Side-chain preferences of an antibody Fv modelled against STARD7

The surface of human STARD7 covered by this antibody Fv comprised neighbouring strands, the lysine-bearing turn between them, a nearby loop and the face of a helix. All structures and effects on binding were computed, and none was tested by experiment.

Target sequence: FQSSGVQHHPPEPKAQTEGNEDSEGKEQRWEMVMDKKHFKLWRRPITGTHLYQYRVFGTYTDVTPRQFFNVQLDTEYRKKWDALVIKLEVIERDVVSGSEVLHWVTHFPYPMYSRDYVYVRRYSVDQENNMMVLVSRAVEHPSVPESPEFVRVRSYESQMVIRPHKSFDENGFDYLLTYSDNPQTVFPRYCVSWMVSSGMPDFLEKLHMATLKAKN

Starting Fv: VH: QVQLQESGPGLVKPSETLSLTCTVSGGSISRYQWTWIRQPPGKGLEWIGSILYSGETMYNPSLKSRATISVDTSKNQFSLKLSSVTAADTAVYYCAREGVETSWDYFDSWGQGTLVTVSS VL: AIQMTQSPSSLSASVGDRVTITCRASQDIYNSLSWYQQKPGKAPKLLIYKASSLQSGVPSRFAGRGSGTDFTLTISSLQPEDFATYYCLQDNNYPFTFGQGTKVEIK

Structure prediction before any mutation:
């Protein structure tokens, strides 16, 4: 991860040349779609689809980076605060590498079928570079074959970098989240609009509130 | 139950600094975001800026060079200073609290407002 | 800044009438819109947030609809206490901006 700097300036996506081109070779550009007090949200088209990659830069000053990091790792707690989760299980765990394979089943807006994800995640606390990192991507796993009940998502990536304002155990941090999801089936345009209007803002709100409640 | 009350001088001379305080009662200033909004007589509403109880601020770009919002958690108060005022700054000034959700900004509690007139 | 345009600027209606006020954004604001009621000499009061969510204590005759750039506030059966000026507010992008207001008068 190459940060824009060590000052308190938030990193911004490049407006051009971010490695996504349309069928005519034209570079796809990041478009800011929300600019709120606590976060900025950008998106850019995924070539050949009407789907988007998303990027969030956000700040919280009322919880610690460690609390925020740990809440995202706690699968049992996530099932309590994220009402969209149908199933979230660790399938395989390697504590030496920090890698885990998870099966995640989640609601989508009616009338869409629920989706399921099989993904590997890795997380680390990088004390040398003063950051916490969570990364995930879709994989296949023999123990979790596709089911006719759910639409299997085969292209999913997520990365979050968390940087404390002070220390990992004091309130205050910035985070940068990059997320893309390609469900590989027809995805109605009203569902894309829903992702920006409710999906992402609601997720961020619920994650923040869950972190506040967990700090005890 | 939270109640907000604006206080400060009702008359300010041009080029001077307008200074207002909002006192919060029936609840704590902690954990919420607090806001100043103004309304010139007979006209619409304008967002001035907001502050977290931690001290982090945001301002309307049209007022950013002149506006300062601060919080005093020990007095359960937050304040607005607006420098170099002109007759265009004559307005009713409201303080407000944002709703509990942090992903949306809407104002669920308002003070009664205080008229500030800028006149020589 | 995102400009919010309300229409009509004013209207007159009788008790019991259905009243609709519109608010249009200069760009997509998704569902980031709230509605306020202001009576003369009083502070604004929140009615609707997130385009269609009714604030606690607000009568169910008030309804917000819309997404994207076009939004409405509807009063299904106008009451005498509904004489007021109504404002919309967008919170999608900094700076947050209000519409110019719609005055509702009782005939």
């Amino acid at each position: 991860f190459q940060s824009s700097g060590v000052q308190h300036h938030p990193p911004e996506p490049k407006a051009q040349t971010e490695g996504n081109e349309d069928s005519e070779g034209k570079e796809q550009r990041w478009e800011m779609v929300m600019d709120k007090k606590h976060f900025k949200l950008w998106r850019r088209p995924i070539t050949g689809t009407h789907l988007y990659q998303y990027r969030v830069f956000g700040t919280y000053t009322d919880v610690t980076p460690r609390q925020f990091f740990n809440v995202q790792l706690d699968t049992e707690y996530r099932k309590k605060w994220d009402a969209l989760v149908i199933k979230l299980e660790v399938i395989e765990r390697d504590v030496v590498s920090g890698s885990e394979v998870l099966h995640w089943v989640t609601h989508f807006p009616y009338p869409m079928y629920s989706r399921d994800y099989v993904y590997v995640r890795r997380y680390s606390v990088d004390q040398e570079n003063n950051m916490m990192v969570l990364v995930s991507r879709a994989v296949e796993h023999p123990s979790v074959p596709e089911s006719p009940e759910f639409v299997r998502v085969r292209s999913y990536e997520s990365q979050m970098v968390i940087r404390p304002h002070k220390s990992f155990d004091e309130n205050g941090f910035d985070y940068l989240l990059t997320y893309s999801d390609n469900p590989q089936t027809v995805f109605p345009r009203y569902c894309v609009s829903w992702m920006v209007s409710s999906g992402m803002p609601d997720f961020l709100e619920k994650l923040h509130m869950a972190t506040l409640k967990a700090k005890n | 139950q939270v109640q907000l009350q604006e206080s400060g001088p009702g008359l300010v001379k041009p080029s001077e600094t307008l200074s207002l305080t909002c006192t919060v009662s029936g609840g704590s200033i902690s954990r919420y975001q607090w806001t100043w909004i103004r309304q010139p007589p007979g006209k619409g509403l304008e967002w001035i800026g907001s502050i977290l109880y931690s001290g982090e601020t945001m301002y309307n770009p049209s007022l950013k060079s002149r506006a300062t919002i601060s919080v005093d958690t020990s007095k359960n108060q937050f304040s607005l200073k607006l420098s170099s005022v002109t007759a265009a700054d004559t307005a009713v000034y409201y303080c407000a609290r944002e709703g509990v959700e942090t992903s949306w900004d809407y104002f669920d509690s308002w003070g009664q407002g205080t008229l500030v007139t800028v006149s020589s | 800044a995102i400009q919010m345009t309300q229409s009509p600027s004013s209207l007159s209606a009788s008790v019991g009438d259905r009243v609709t006020i519109t608010c249009r954004a200069s760009q997509d604001i998704y569902n980031s819109l709230s509605w306020y009621q202001q009576k003369p000499g009083k502070a604004p009061k929140l009615l609707i947030y997130k385009a269609s969510s009714l604030q606690s204590g607000v009568p169910s005759r008030f309804a917000g609809r819309g997404s994207g750039t076009d939004f409405t506030l509807t009063i299904s059966s106008l009451q005498p206490e509904d004489f007021a000026t109504y404002y919309c507010l967008q919170d999608n992008n900094y700076p947050f901006t209000f519409g110019q207001g719609t005055k509702v008068e009782i005939k």

Binder residues carry the prefix HC (heavy chain) or LC (light chain), and unprefixed residues belong to STARD7. Numbering is sequential along each chain.

In the starting model, the LC lay along V33 to K36 and reached V196 and S197. LC D91 paired with K36, while HC E98 and HC D105 paired with K37. The third HC loop also met the helix around P201 and E205.

Round 1 combined HC S103->V with LC N92->V and came out far behind the start in the prediction. The serine had hydrogen-bonded to the backbone of P201, and the asparagine to that of V33. Valine has no side-chain donor for such bonds, but the variant could not be placed reliably on the target, and neither substitution could be blamed alone.

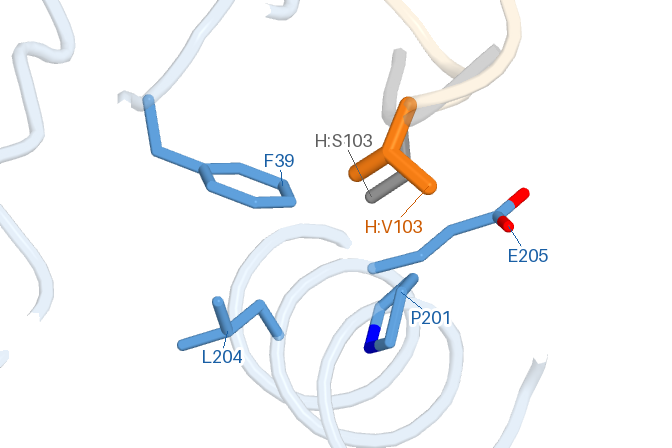
HC S103->V beside F39, P201, L204 and E205, with the old side chain gray, the new one orange and target residues blue. Throughout, dashed lines are the polar contacts of just the one model drawn; only those that persist from model to model count as bonds in the text.

Round 2, pairing HC L52->H with LC N92->I, also fell far behind the start. The leucine had rested against H38, and the asparagine had followed the strand from V33 to D35. No dependable complex emerged. Both rounds put a branched hydrophobic residue at LC 92, suggesting, without isolating, a preference for asparagine there.

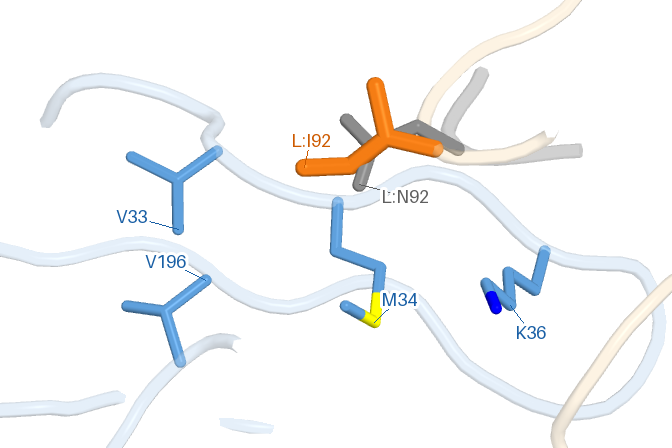
LC N92->I beside V33, M34, K36 and V196.

In round 3, HC Q33->Y and HC L52->Y came out far ahead in the prediction, giving the best design so far. In the first HC loop, glutamine's hydrogen bonds to K37 and H38 gave way to tyrosine packing against both. In the second, HC Y52 touched and hydrogen-bonded to D62, whereas leucine had met H38. HC E56 also engaged T61. The rings plausibly covered more of these target loops while remaining compatible with their polarity, although their separate contributions were unresolved.

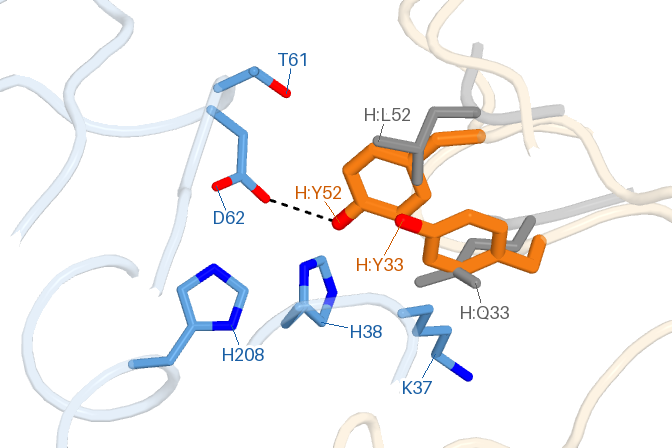
HC Q33->Y and HC L52->Y among K37, H38, T61, D62 and H208.

Round 4 introduced HC Y33->Q and HC D105->L, and finished far behind the best design so far. It removed both the ring lying against K37 and H38 and the aspartate's salt bridge to K37. Either loss could have mattered, and the model was too uncertain to show new contacts.

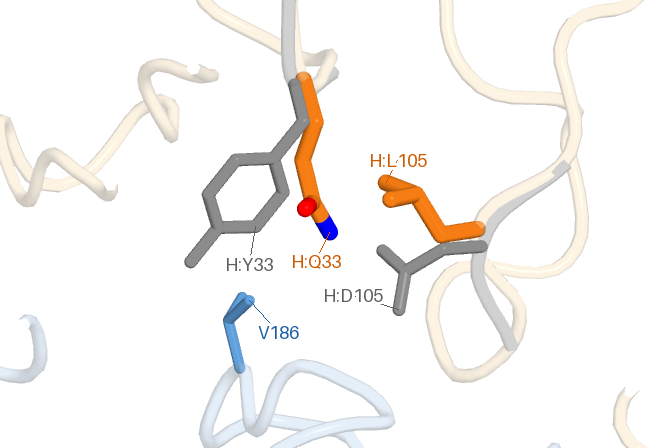
HC Y33->Q and HC D105->L with V186, the earlier binder superimposed on the new pose.

Round 5 tested HC S103->W with LC F96->E; the prediction stayed about level, and neither was kept. Where serine had contacted K36 and P201, tryptophan hydrogen-bonded to H38 and spread across Y60, P201, L204, E205 and H208. LC E96 replaced a glancing contact with D35 by a salt bridge to K37, while HC E98 lost its own bridge to that lysine. Gains and losses may have cancelled.

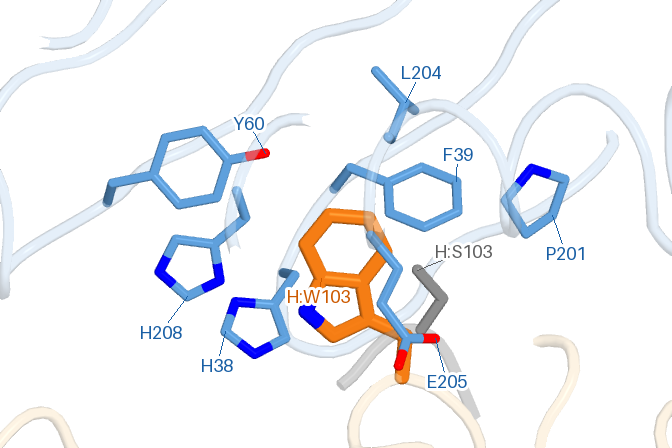
HC S103->W among H38, F39, Y60, P201, L204, E205 and H208.

LC Y30->S, in round 6, came out behind in the prediction. This first-loop tyrosine had lain across V33, V196 and S197, whereas serine hydrogen-bonded to S198. Packing by LC N31 and LC N92 also disappeared. New contacts, including a salt bridge from LC K50 to D202, apparently could not replace a ring covering this largely nonpolar patch.

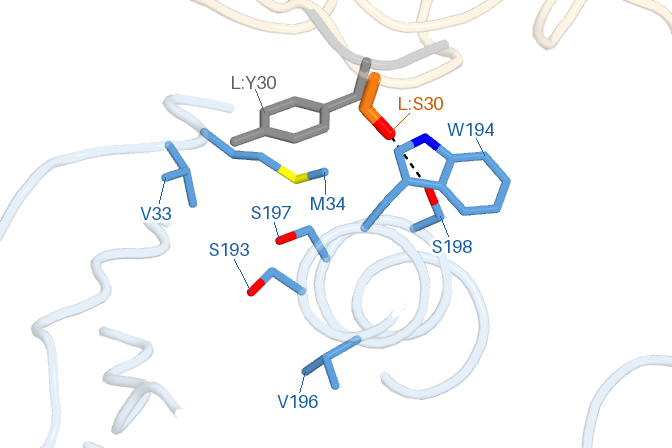
LC Y30->S near V33, M34, W194, V196, S197 and S198.

Round 7 joined HC Y33->Q to LC Y30->L and trailed by a wide margin. The rings against K37 and H38 and against the valine patch were both gone, and no trustworthy arrangement was found. As in round 4, the result was consistent with a role for HC Y33, but it left leucine's own effect unknown.

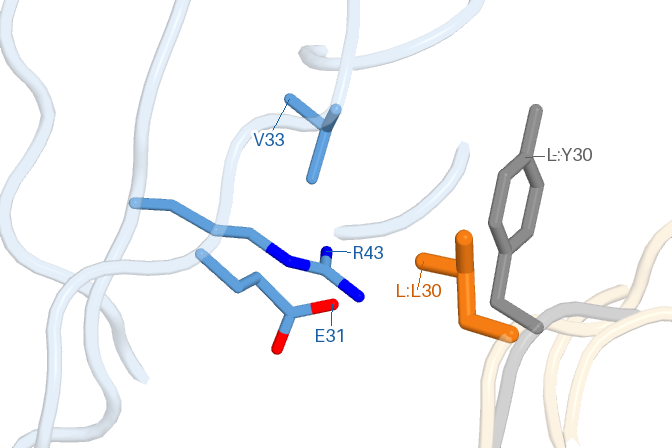
LC Y30->L with E31, V33 and R43, the earlier binder superimposed on the new pose.

With HC M58->R and LC F96->W, round 8 edged slightly ahead, and both were carried forward. The methionine had lacked a stable target contact. Arginine formed a salt bridge with D35 and a hydrogen bond to the K36 backbone, while tryptophan lay against D35, K36 and K37, where phenylalanine had only grazed D35. The arginine's proximity to the similarly charged K40 may have limited the joint benefit.

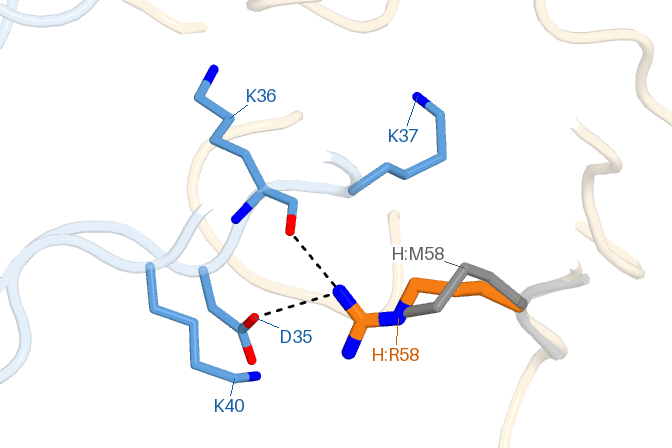
HC M58->R beside D35, K36, K37 and K40.

Round 9, HC E101->A, came out slightly behind in the prediction. The glutamate, in the third HC loop, had only brushed E205, and alanine scarcely reached H38. Its neighbours HC T102 and HC S103 lost their hydrogen bonds to E205, so the cost probably arose from a shift in the loop.

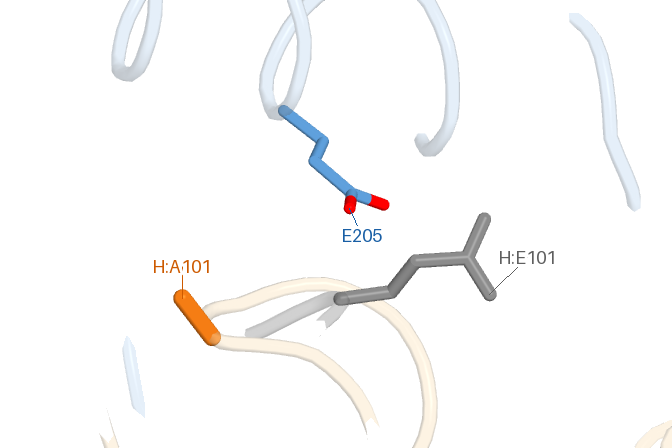
HC E101->A near E205.

In round 10, HC E101->T came out ahead and became the best design so far. Threonine exchanged the marginal E205 contact for packing against H208 and M209. The loop's backbone also gained hydrogen bonds to K37 and H38, although some contacts from the other HC loops were lost. Since alanine had also removed the charge, the gain more likely reflected a small branched side chain that fitted the helix and positioned the loop.

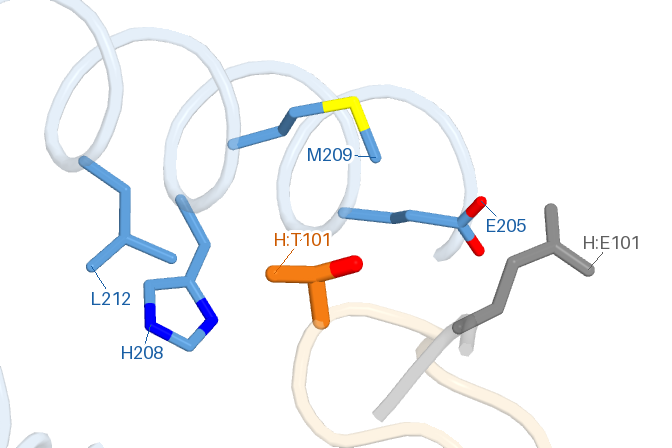
HC E101->T with E205, H208, M209 and L212, the earlier binder superimposed on the new pose.

HC S50->F left the prediction essentially unchanged in round 11 and was not retained. The serine, in the second HC loop, had made no lasting contact, whereas phenylalanine rested against K37. Other contacts shifted in both directions, and the added packing brought no clear advantage.

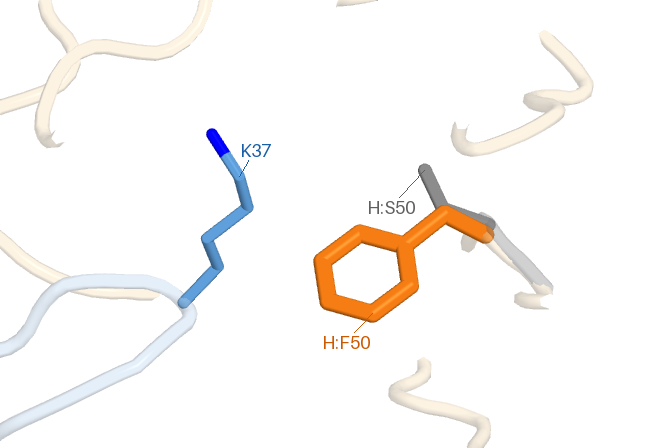
HC S50->F beside K37.

Round 12 placed HC S103->E behind the best design so far. Glutamate preserved the backbone bonds to K36 and E205 and added hydrogen bonds to H38 and Y60, but gave up serine's contacts with P201. That loss, or a negative charge pressed against E205, may have outweighed the new bonds.

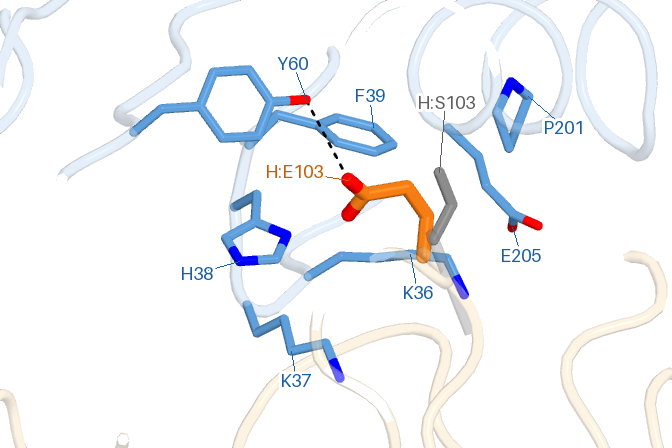
HC S103->E among K36, H38, F39, Y60, P201 and E205.

In round 13, HC S50->Y moved slightly ahead in the prediction and was kept. Unlike serine, tyrosine reached K37, and HC E98 regained its salt bridge to that lysine, while HC W104 and HC D105 lost some contact with it. Phenylalanine had packed similarly without benefit, so the more polar ring perhaps suited these charged surroundings, though no bond from its hydroxyl to the target was seen.

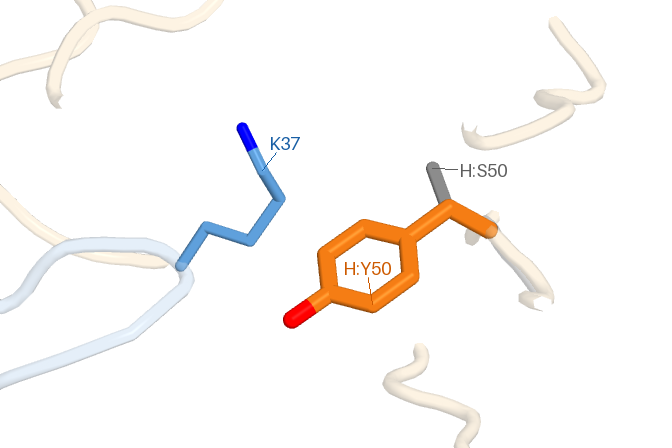
HC S50->Y beside K37.

Round 14, LC S32->E, came out far behind in the prediction. Serine's hydrogen bond to K36 became a salt bridge, with added packing against M34, so the local contacts did not explain the result. Elsewhere, HC E56 lost T61 and HC V100 lost its bond to H38. A longer acid beside a lysine already paired with LC D91 may have displaced the Fv.

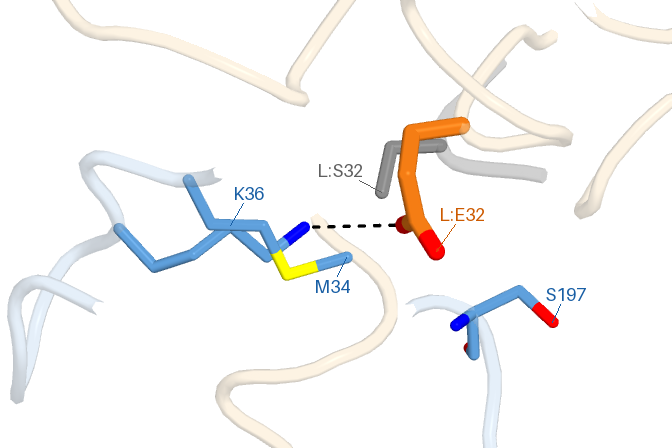
LC S32->E beside M34, K36 and S197.

The best design overall was that of round 13, far ahead of the start in the prediction. It carried HC Q33->Y, HC S50->Y, HC L52->Y, HC M58->R, HC E101->T and LC F96->W.

Final Fv: VH: QVQLQESGPGLVKPSETLSLTCTVSGGSISRYYWTWIRQPPGKGLEWIGYIYYSGETRYNPSLKSRATISVDTSKNQFSLKLSSVTAADTAVYYCAREGVTTSWDYFDSWGQGTLVTVSS VL: AIQMTQSPSSLSASVGDRVTITCRASQDIYNSLSWYQQKPGKAPKLLIYKASSLQSGVPSRFAGRGSGTDFTLTISSLQPEDFATYYCLQDNNYPWTFGQGTKVEIK

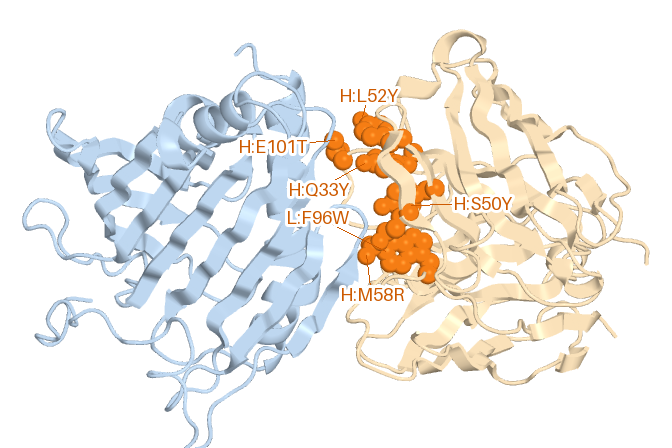
The final complex, with STARD7 pale blue, the Fv pale orange and side chains differing from the start as orange spheres.

Taken together, the predictions favoured a binder that enclosed D35 to H38 with complementary charges and aromatic rings. Acids at LC 91, HC 98 and HC 105 met the lysines, and arginine at HC 58 met D35. Tyrosines at HC 33 and HC 50 and tryptophan at LC 96 supplied packing, flanked by tyrosines at HC 52 against D62 and LC 30 against V33 and V196. Support for HC 33, HC 52, HC 58 and LC 96 came only from paired substitutions. Compact polar residues were favoured elsewhere: threonine at HC 101, serine at HC 103 and LC 32, and, less certainly, asparagine at LC 92. The predictions argued against trimming LC 30 to serine or HC 101 to alanine, and against glutamate at HC 103 or LC 32, even where it formed new hydrogen bonds or a salt bridge.